# Substitutions in a nanobody designed against PyrR

The target is the bacterial bifunctional protein PyrR.

Target sequence: MENKILSSVQIKKILEKLSDQVIKEMGDNIVVIGIKRRGAILAKRIKAILDKKTSHSIDSGSLDITLYRDDFSAIGSHPVVSGSELMFDIDDRKILLVDDVLYTGRTVRAAIDQIIDYGRPRLIRLFVLVDRTNCRELPIQPDYTGIRTIVGKNQVVEVRLKEVDGTEDVVIKQKK

Starting nanobody, numbered sequentially along its chain: EVQLVESGGGLVQAGGSLRLSCVASGIDIADDIMAWYRQPPGNERDWVATILDGDANYADSVKGRFTVSRDNAKNTLYLQMNSLEPEDTATYYCWDNEGDIWGQGTLVTVSS

Co-folded model of the target and the binder:
Amino acid sequence: MENKILSSVQIKKILEKLSDQVIKEMGDNIVVIGIKRRGAILAKRIKAILDKKTSHSIDSGSLDITLYRDDFSAIGSHPVVSGSELMFDIDDRKILLVDDVLYTGRTVRAAIDQIIDYGRPRLIRLFVLVDRTNCRELPIQPDYTGIRTIVGKNQVVEVRLKEVDGTEDVVIKQKK
Amino acid sequence: EVQLVESGGGLVQAGGSLRLSCVASGIDIADDIMAWYRQPPGNERDWVATILDGDANYADSVKGRFTVSRDNAKNTLYLQMNSLEPEDTATYYCWDNEGDIWGQGTLVTVSS
């Protein structure tokens, strides 16, 4: 059993609205960093929207937090080899960190730790497309939220994006 | 203070119709993502419908029977429920995404 709570058109509208809020609150001197996999796809889309609205190229990158668990310290000098792609200096930069679903907060914590290993940003603001509001295990909340949802203990929320899933929506499904 | 108040619930026979209202005060809901949830007796809250810019999505169990709309002049969200079934019996909640604000709910009971 699967319920679509957002269509692809609605996802696009949310990202457009977010980008307006980001410009208003953070200005246009920012970098956009997405957590692989789907957060990185969303970050690229947000970058494209911001480039159009600001008429210049905003720095963007991606993080692969699995490297945090394997051999994190050894890959800091090889950004492409790590699966993380930060081709710019993050020191004193305002960072928009992007993920698809905020669940326990543990993925975001790992991403923040990885960013801090790369440099000393001025600030980090968190955007998530979906906030599962009843699931936090850490004191981590988003600064920008697409949609908030509550799901039952036998349900999950899934973000599907055309680039990796072949379809695009946000769905609530039964576990298993 | 921001407040959502649902009304329009009641007892109705299977096959009947009800229209629920959710009146917002303290905020303008015109551009907000709004949703309806329902809580059947003894169960968790289930998602029913979400509306963004006049485009609505519905749970498969209510699609074709329920319609979400809003009246910006009255700052009110509606849920038109047609062809009601006993499985639709629940307390229905209105929810505002931007404020993460819930109403107190209105009970709908559908008898066979």

Every structure and binding change described here is computed, and none has been measured.

## Asn97 to Met

The binder's Asn97, in CDR3, hydrogen-bonds to the backbone of target Gly146 and Arg148 and rests against Ile147, while its own backbone also bonds to Arg148. Would you expect Met here to loosen the binder's hold?

Prediction: Yes, it loosens greatly. No reliable pose emerges, probably because methionine's side chain cannot replace the amide's hydrogen bonds. The starting design remains the template, the best design so far.

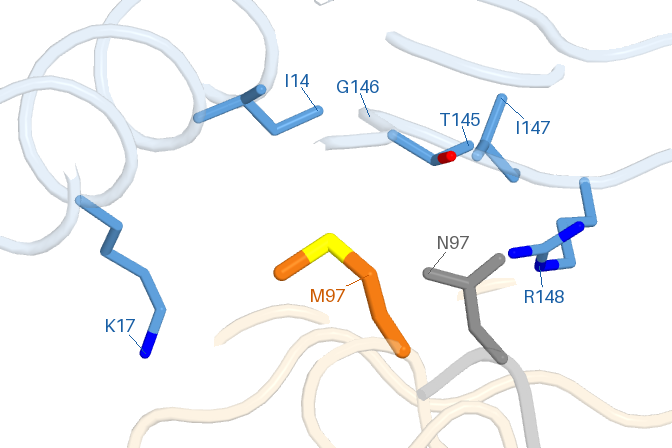
Asn97 to Met, with the old side chain gray, the new one orange, and target residues including Gly146, Ile147 and Arg148 blue. In every panel, a dashed line is a polar contact in that particular model; only those that persist from model to model count as bonds in the text.

## Ile33 to Val

The binder's Ile33, in CDR1, lies against target Ile14. What verdict describes the binding consequence of shortening it to Val?

Prediction: Decline. The variant's placement is uncertain, but one carbon fewer may leave this hydrophobic contact underfilled.

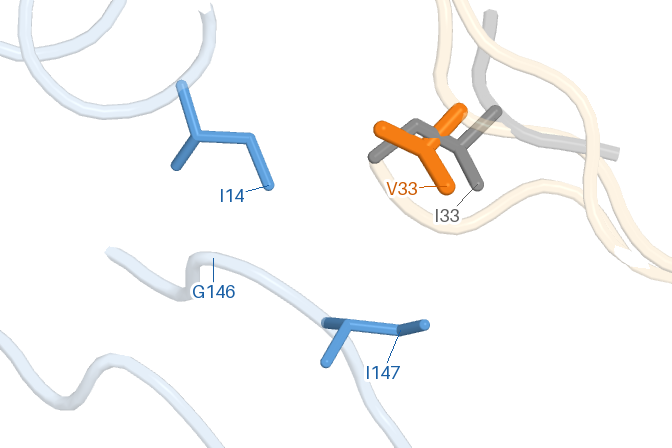
Ile33 to Val, beside target Ile14, Gly146 and Ile147.

## Asp55 to Gly, Ala59 to Leu

In CDR2, Asp55 forms a salt bridge with target Lys13 and bonds through its backbone to Gln10. Binder Ala59 grazes target Asn3. Is this double substitution affinity-enhancing, affinity-reducing or neutral?

Prediction: Strongly affinity-reducing, with no dependable pose. Glycine may make the loop too flexible, or leucine may crowd its surroundings; their effects cannot be separated.

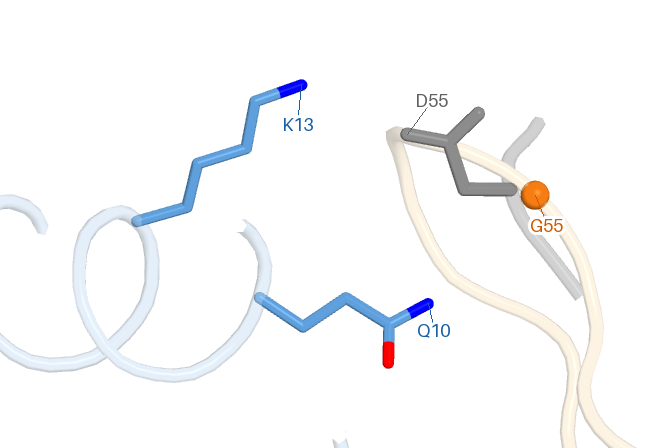
Asp55 to Gly, with target Gln10 and Lys13.

## Asn57 to Phe

Asn57, in CDR2, sits against target Ile5 and hydrogen-bonds to that residue's backbone and to Gln10. Does Phe here help, hurt or make no difference?

Prediction: It hurts badly. The binder cannot be placed with confidence. A phenyl ring offers neither hydrogen bond and may be too bulky for the site.

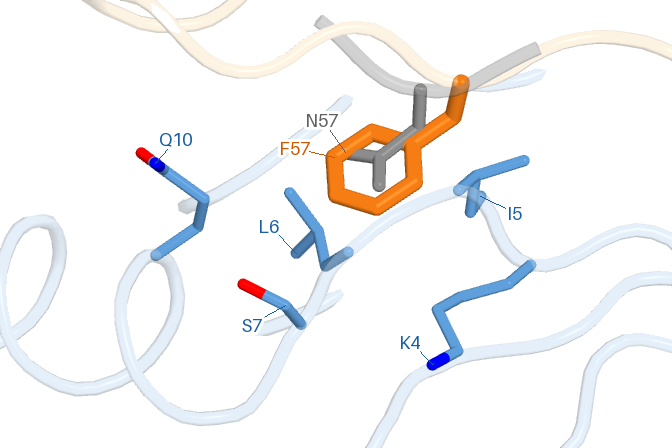
Asn57 to Phe, near target Lys4 through Ser7 and Gln10.

## Asp53 to Glu, Ala56 to Thr, Asn97 to Lys, Asp100 to Glu

In CDR2, Asp53 brushes target Lys13 and Ala56 has no lasting contact. In CDR3, Asn97 bonds to the target backbone and Asp100 leans on target Arg148. Would this variant bind better or worse than the template?

Prediction: Far worse, and its pose is unresolved. Losing the Asn97 amide is a plausible cause, though any of the four substitutions could contribute.

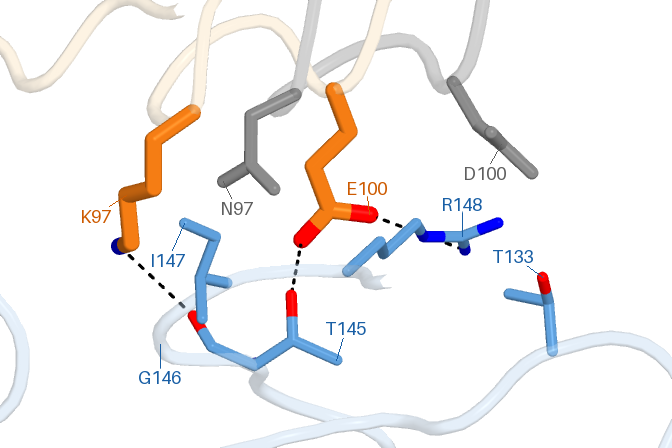
Asn97 to Lys and Asp100 to Glu, with target Thr133 and Thr145 through Arg148.

## Asp55 to Ser

Binder Asp55, which pairs with target Lys13 and bonds to Gln10, now changes alone. Is Ser positive, negative or null for affinity?

Prediction: Null, most likely. Serine loses both interactions and only skims Gln10, suggesting that the salt bridge contributes little overall. The template keeps Asp55.

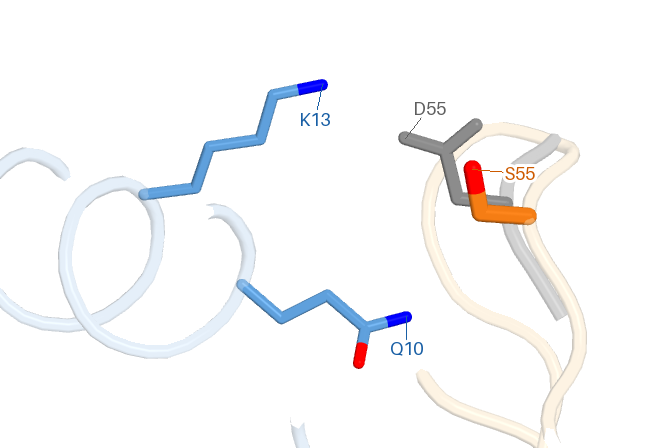
Asp55 to Ser, beside target Gln10 and Lys13.

## Asn57 to Asp, Asn97 to Pro

Both binder asparagines bond to the target's backbone, Asn57 at Ile5 and Asn97 at Gly146 and Arg148. Would you expect these substitutions to loosen the hold?

Prediction: Yes, it loosens severely, leaving no trustworthy pose. Aspartate lacks the amide's hydrogen-bond donor, and proline lacks both that donor and a backbone NH, so either could be responsible.

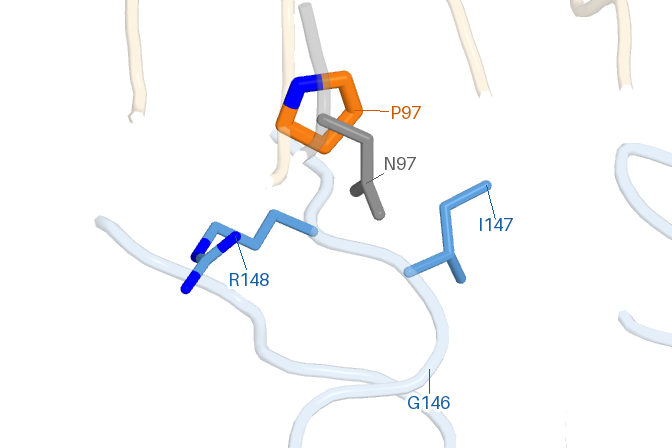
Asn97 to Pro, laid onto the earlier design's pose beside target Gly146, Ile147 and Arg148.

## Asp53 to Tyr, Ala56 to Val, Asn57 to Val, Ala59 to Ile

Within CDR2, Asn57 bonds to target Ile5 and Gln10, Asp53 and Ala59 lightly touch target Lys13 and Asn3 respectively, and Ala56 has no regular partner. What happens to binding?

Prediction: Decline, and a large one. No clear pose is found. Lost Asn57 hydrogen bonds may explain it, although added bulk elsewhere could also matter.

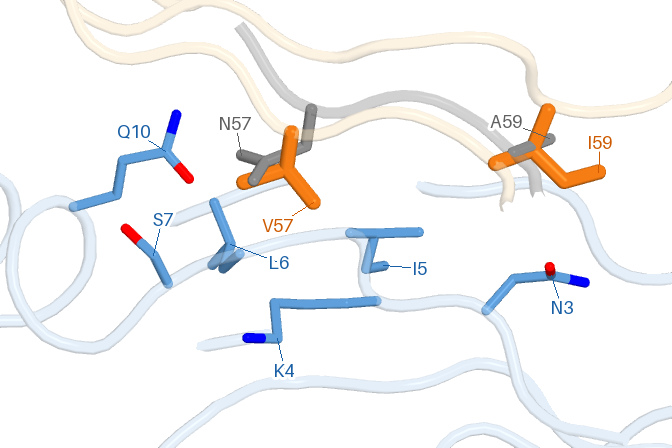
Asn57 to Val and Ala59 to Ile, with target Asn3 through Ser7 and Gln10.

## Asp31 to Gly, Gly54 to Glu

Asp31, in CDR1, just reaches target Lys17, while Gly54, in CDR2, makes no consistent contact. Would you classify this variant as affinity-enhancing, affinity-reducing or neutral?

Prediction: Affinity-enhancing, and it becomes the template. Contacts at both positions stay much the same. Elsewhere, binder Leu52 gains contact with target Lys13, and binder Trp47 loses target Ile172. The loops may settle differently, but neither substitution can be credited alone.

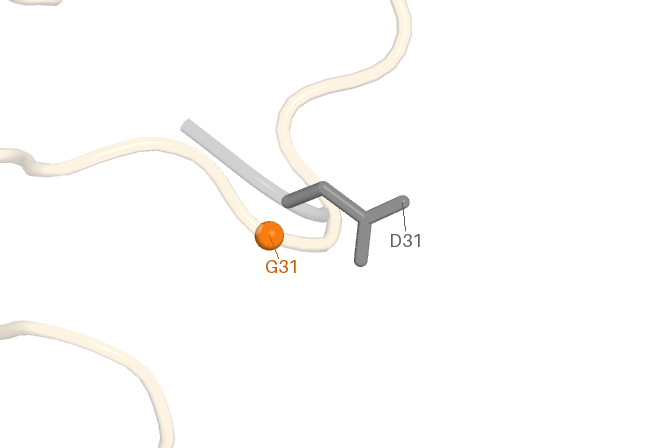
Asp31 to Gly, with no target residue near enough to draw.

## Asp32 to His

In the new template, Asp32 of CDR1 forms a salt bridge with target Lys17. How would you rate His here: helps, hurts or neutral?

Prediction: Helps, and His32 is carried forward. Histidine gives up the salt bridge and finds no stable partner on the target, so the contacts do not explain the gain.

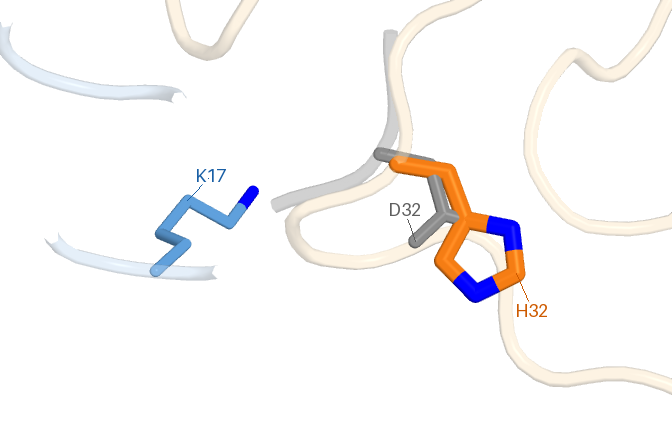
Asp32 to His, with target Lys17.

## Asn97 to Leu

Binder Asn97 still touches target Ile147 and bonds to the backbone on either side of it. Would the similarly sized Leu bind better or worse than the template?

Prediction: Much worse, with no convincing pose. As with methionine, a hydrophobic side chain apparently cannot make up for the missing hydrogen bonds.

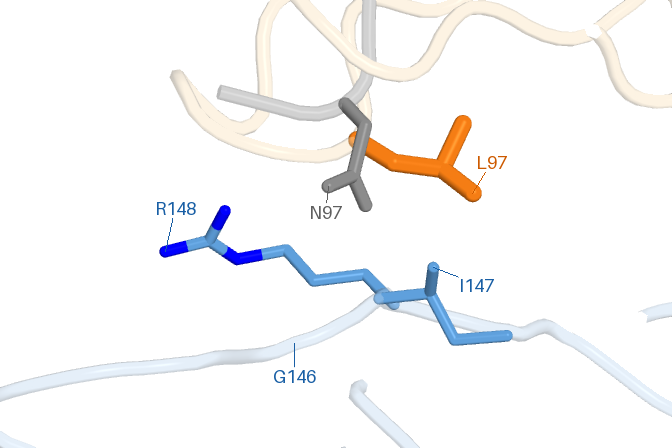
Asn97 to Leu, beside target Gly146, Ile147 and Arg148.

## Ile33 to Val, with Gly31, His32 and Glu54 present

Binder Ile33 now contacts both Ile14 and Ile147 of the target. In this setting, is Val positive, negative or null for affinity?

Prediction: Negative, most likely. Valine still reaches both isoleucines, and binder Glu98 gains a salt bridge with target Lys17. The smaller side chain probably fills the space less well, so Ile33 stays.

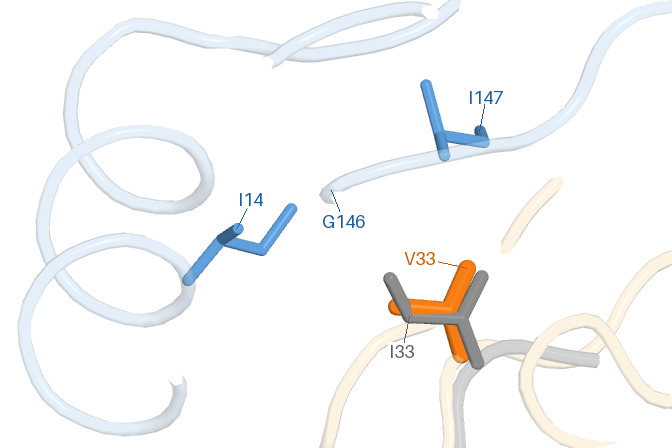
Ile33 to Val, near target Ile14, Gly146 and Ile147.

## Asp100 to Asn

Asp100, in CDR3, rests on target Arg148. Would you expect the uncharged Asn to loosen the hold?

Prediction: No, it tightens it, and Asn100 joins the template. It rests on Arg148 too, so the contacts leave the gain unexplained. A negative charge seems unnecessary here, even beside an arginine.

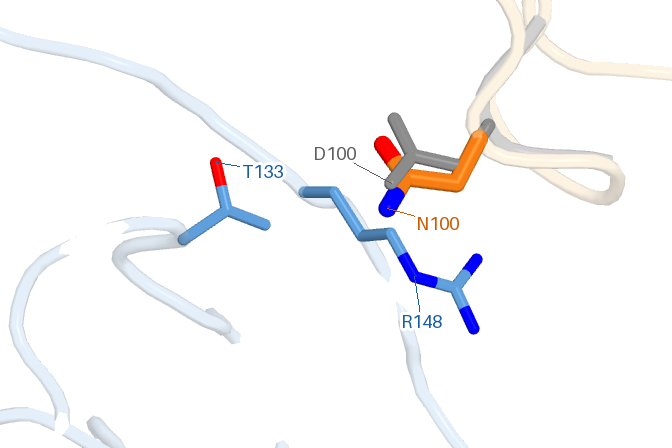
Asp100 to Asn, with target Thr133 and Arg148.

## Asp28 to Asn, Ile33 to Leu, Gly99 to Ala, Asn100 to Pro

Asp28 in CDR1 and Gly99 in CDR3 have no persistent target contacts. Binder Ile33 meets target Ile14 and Ile147, and Asn100 meets target Arg148. Which verdict describes the effect on binding?

Prediction: Improvement. All four substitutions enter the template. Leu33 and Pro100 keep the same partners, while binder Glu44 loses contact with target Gly152. Leucine may fit better, and alanine and proline may stiffen CDR3, but no variant isolates these effects.

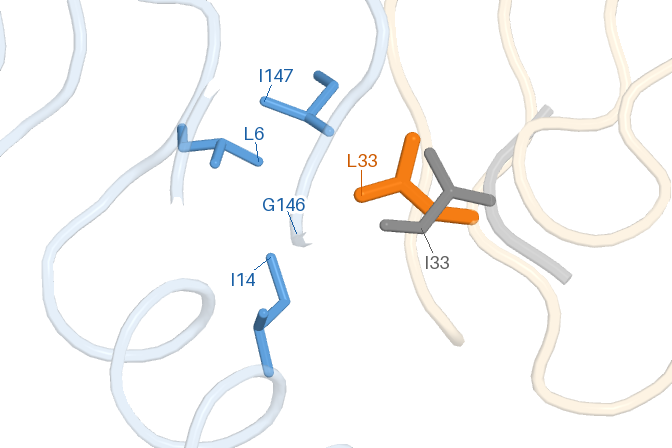
Ile33 to Leu, among target Leu6, Ile14, Gly146 and Ile147.

## Asp55 to Asn

Binder Asp55 lies against target Gln10, bonds to it through its own backbone, and pairs with Lys13. Is Asn affinity-enhancing, affinity-reducing or neutral?

Prediction: Neutral, so the template is unchanged. Asparagine keeps both Gln10 contacts and drops the salt bridge, which again appears dispensable.

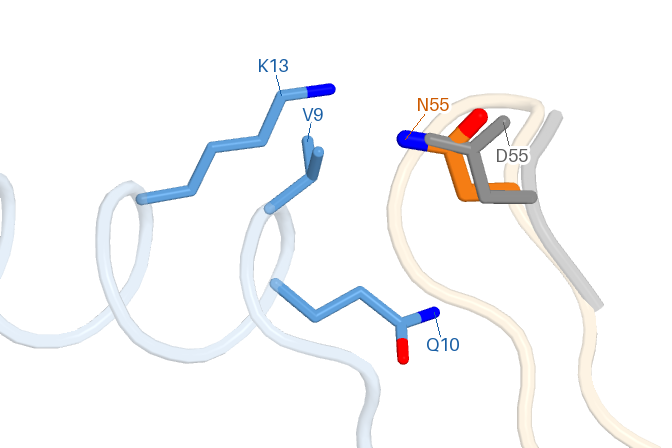
Asp55 to Asn, with target Val9, Gln10 and Lys13.

## Trp95 to Gln, Asn97 to Tyr

In CDR3, Trp95 presses on target Arg148, and Asn97 engages target Gly146 through Arg148. Does this pair of substitutions help, hurt or do neither?

Prediction: It hurts greatly, and the pose shifts. Gln95 makes no sustained contact, while Tyr97 meets target Ile5 and Ile172 and bonds backbone to backbone with Ile150. Binder Leu33 trades target Ile147 for Ile5, and binder Tyr37 trades Thr149 for Asn3. Binder Thr50 gains a bond to target Lys4, and Gly31 loses one to target Lys17. The new contacts apparently cannot replace the original CDR3 anchor.

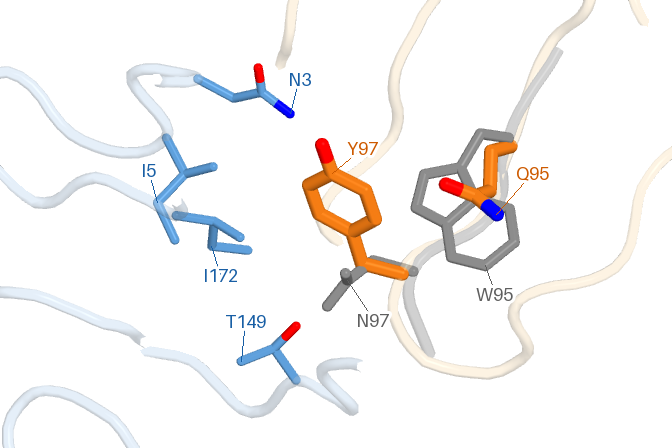
Asn97 to Tyr and Trp95 to Gln, with the old binder laid onto the new pose near target Asn3, Ile5, Thr149 and Ile172.

## What PyrR asks of a binder

The best design carries Asp28 to Asn, Asp31 to Gly, Asp32 to His, Ile33 to Leu, Gly54 to Glu, Gly99 to Ala and Asp100 to Pro. It is predicted to bind far better than the start, with a confidently modelled interface.

Final sequence: EVQLVESGGGLVQAGGSLRLSCVASGINIAGHLMAWYRQPPGNERDWVATILDEDANYADSVKGRFTVSRDNAKNTLYLQMNSLEPEDTATYYCWDNEAPIWGQGTLVTVSS

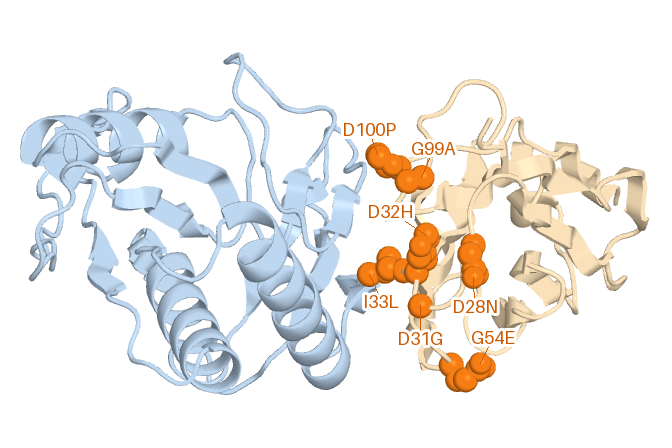
The final complex, with the target pale blue, the binder pale orange, and side chains that differ from the start as orange spheres.

The predictions favor asparagine at binder positions 57 and 97, where small amides bond to the target backbone at Ile5, Gly146 and Arg148. Every variant replacing either fares far worse. At position 33 they favor Ile or Leu against target Ile14 and Ile147. Position 100 does well uncharged, and position 55 accepts Asp, Ser or Asn. The salt bridges from binder positions 32 and 55 appear expendable.

The modelled interface also rests on binder aromatics never tested alone: Trp95 on target Arg148, and framework Trp47 on Asn3 and Ile5, Trp102 on Ile150, and Tyr37 bonded to Thr149. The predictions favor keeping this core while varying nearby loop positions, and they argue against shrinking residue 33 or giving up either asparagine for hydrophobic bulk.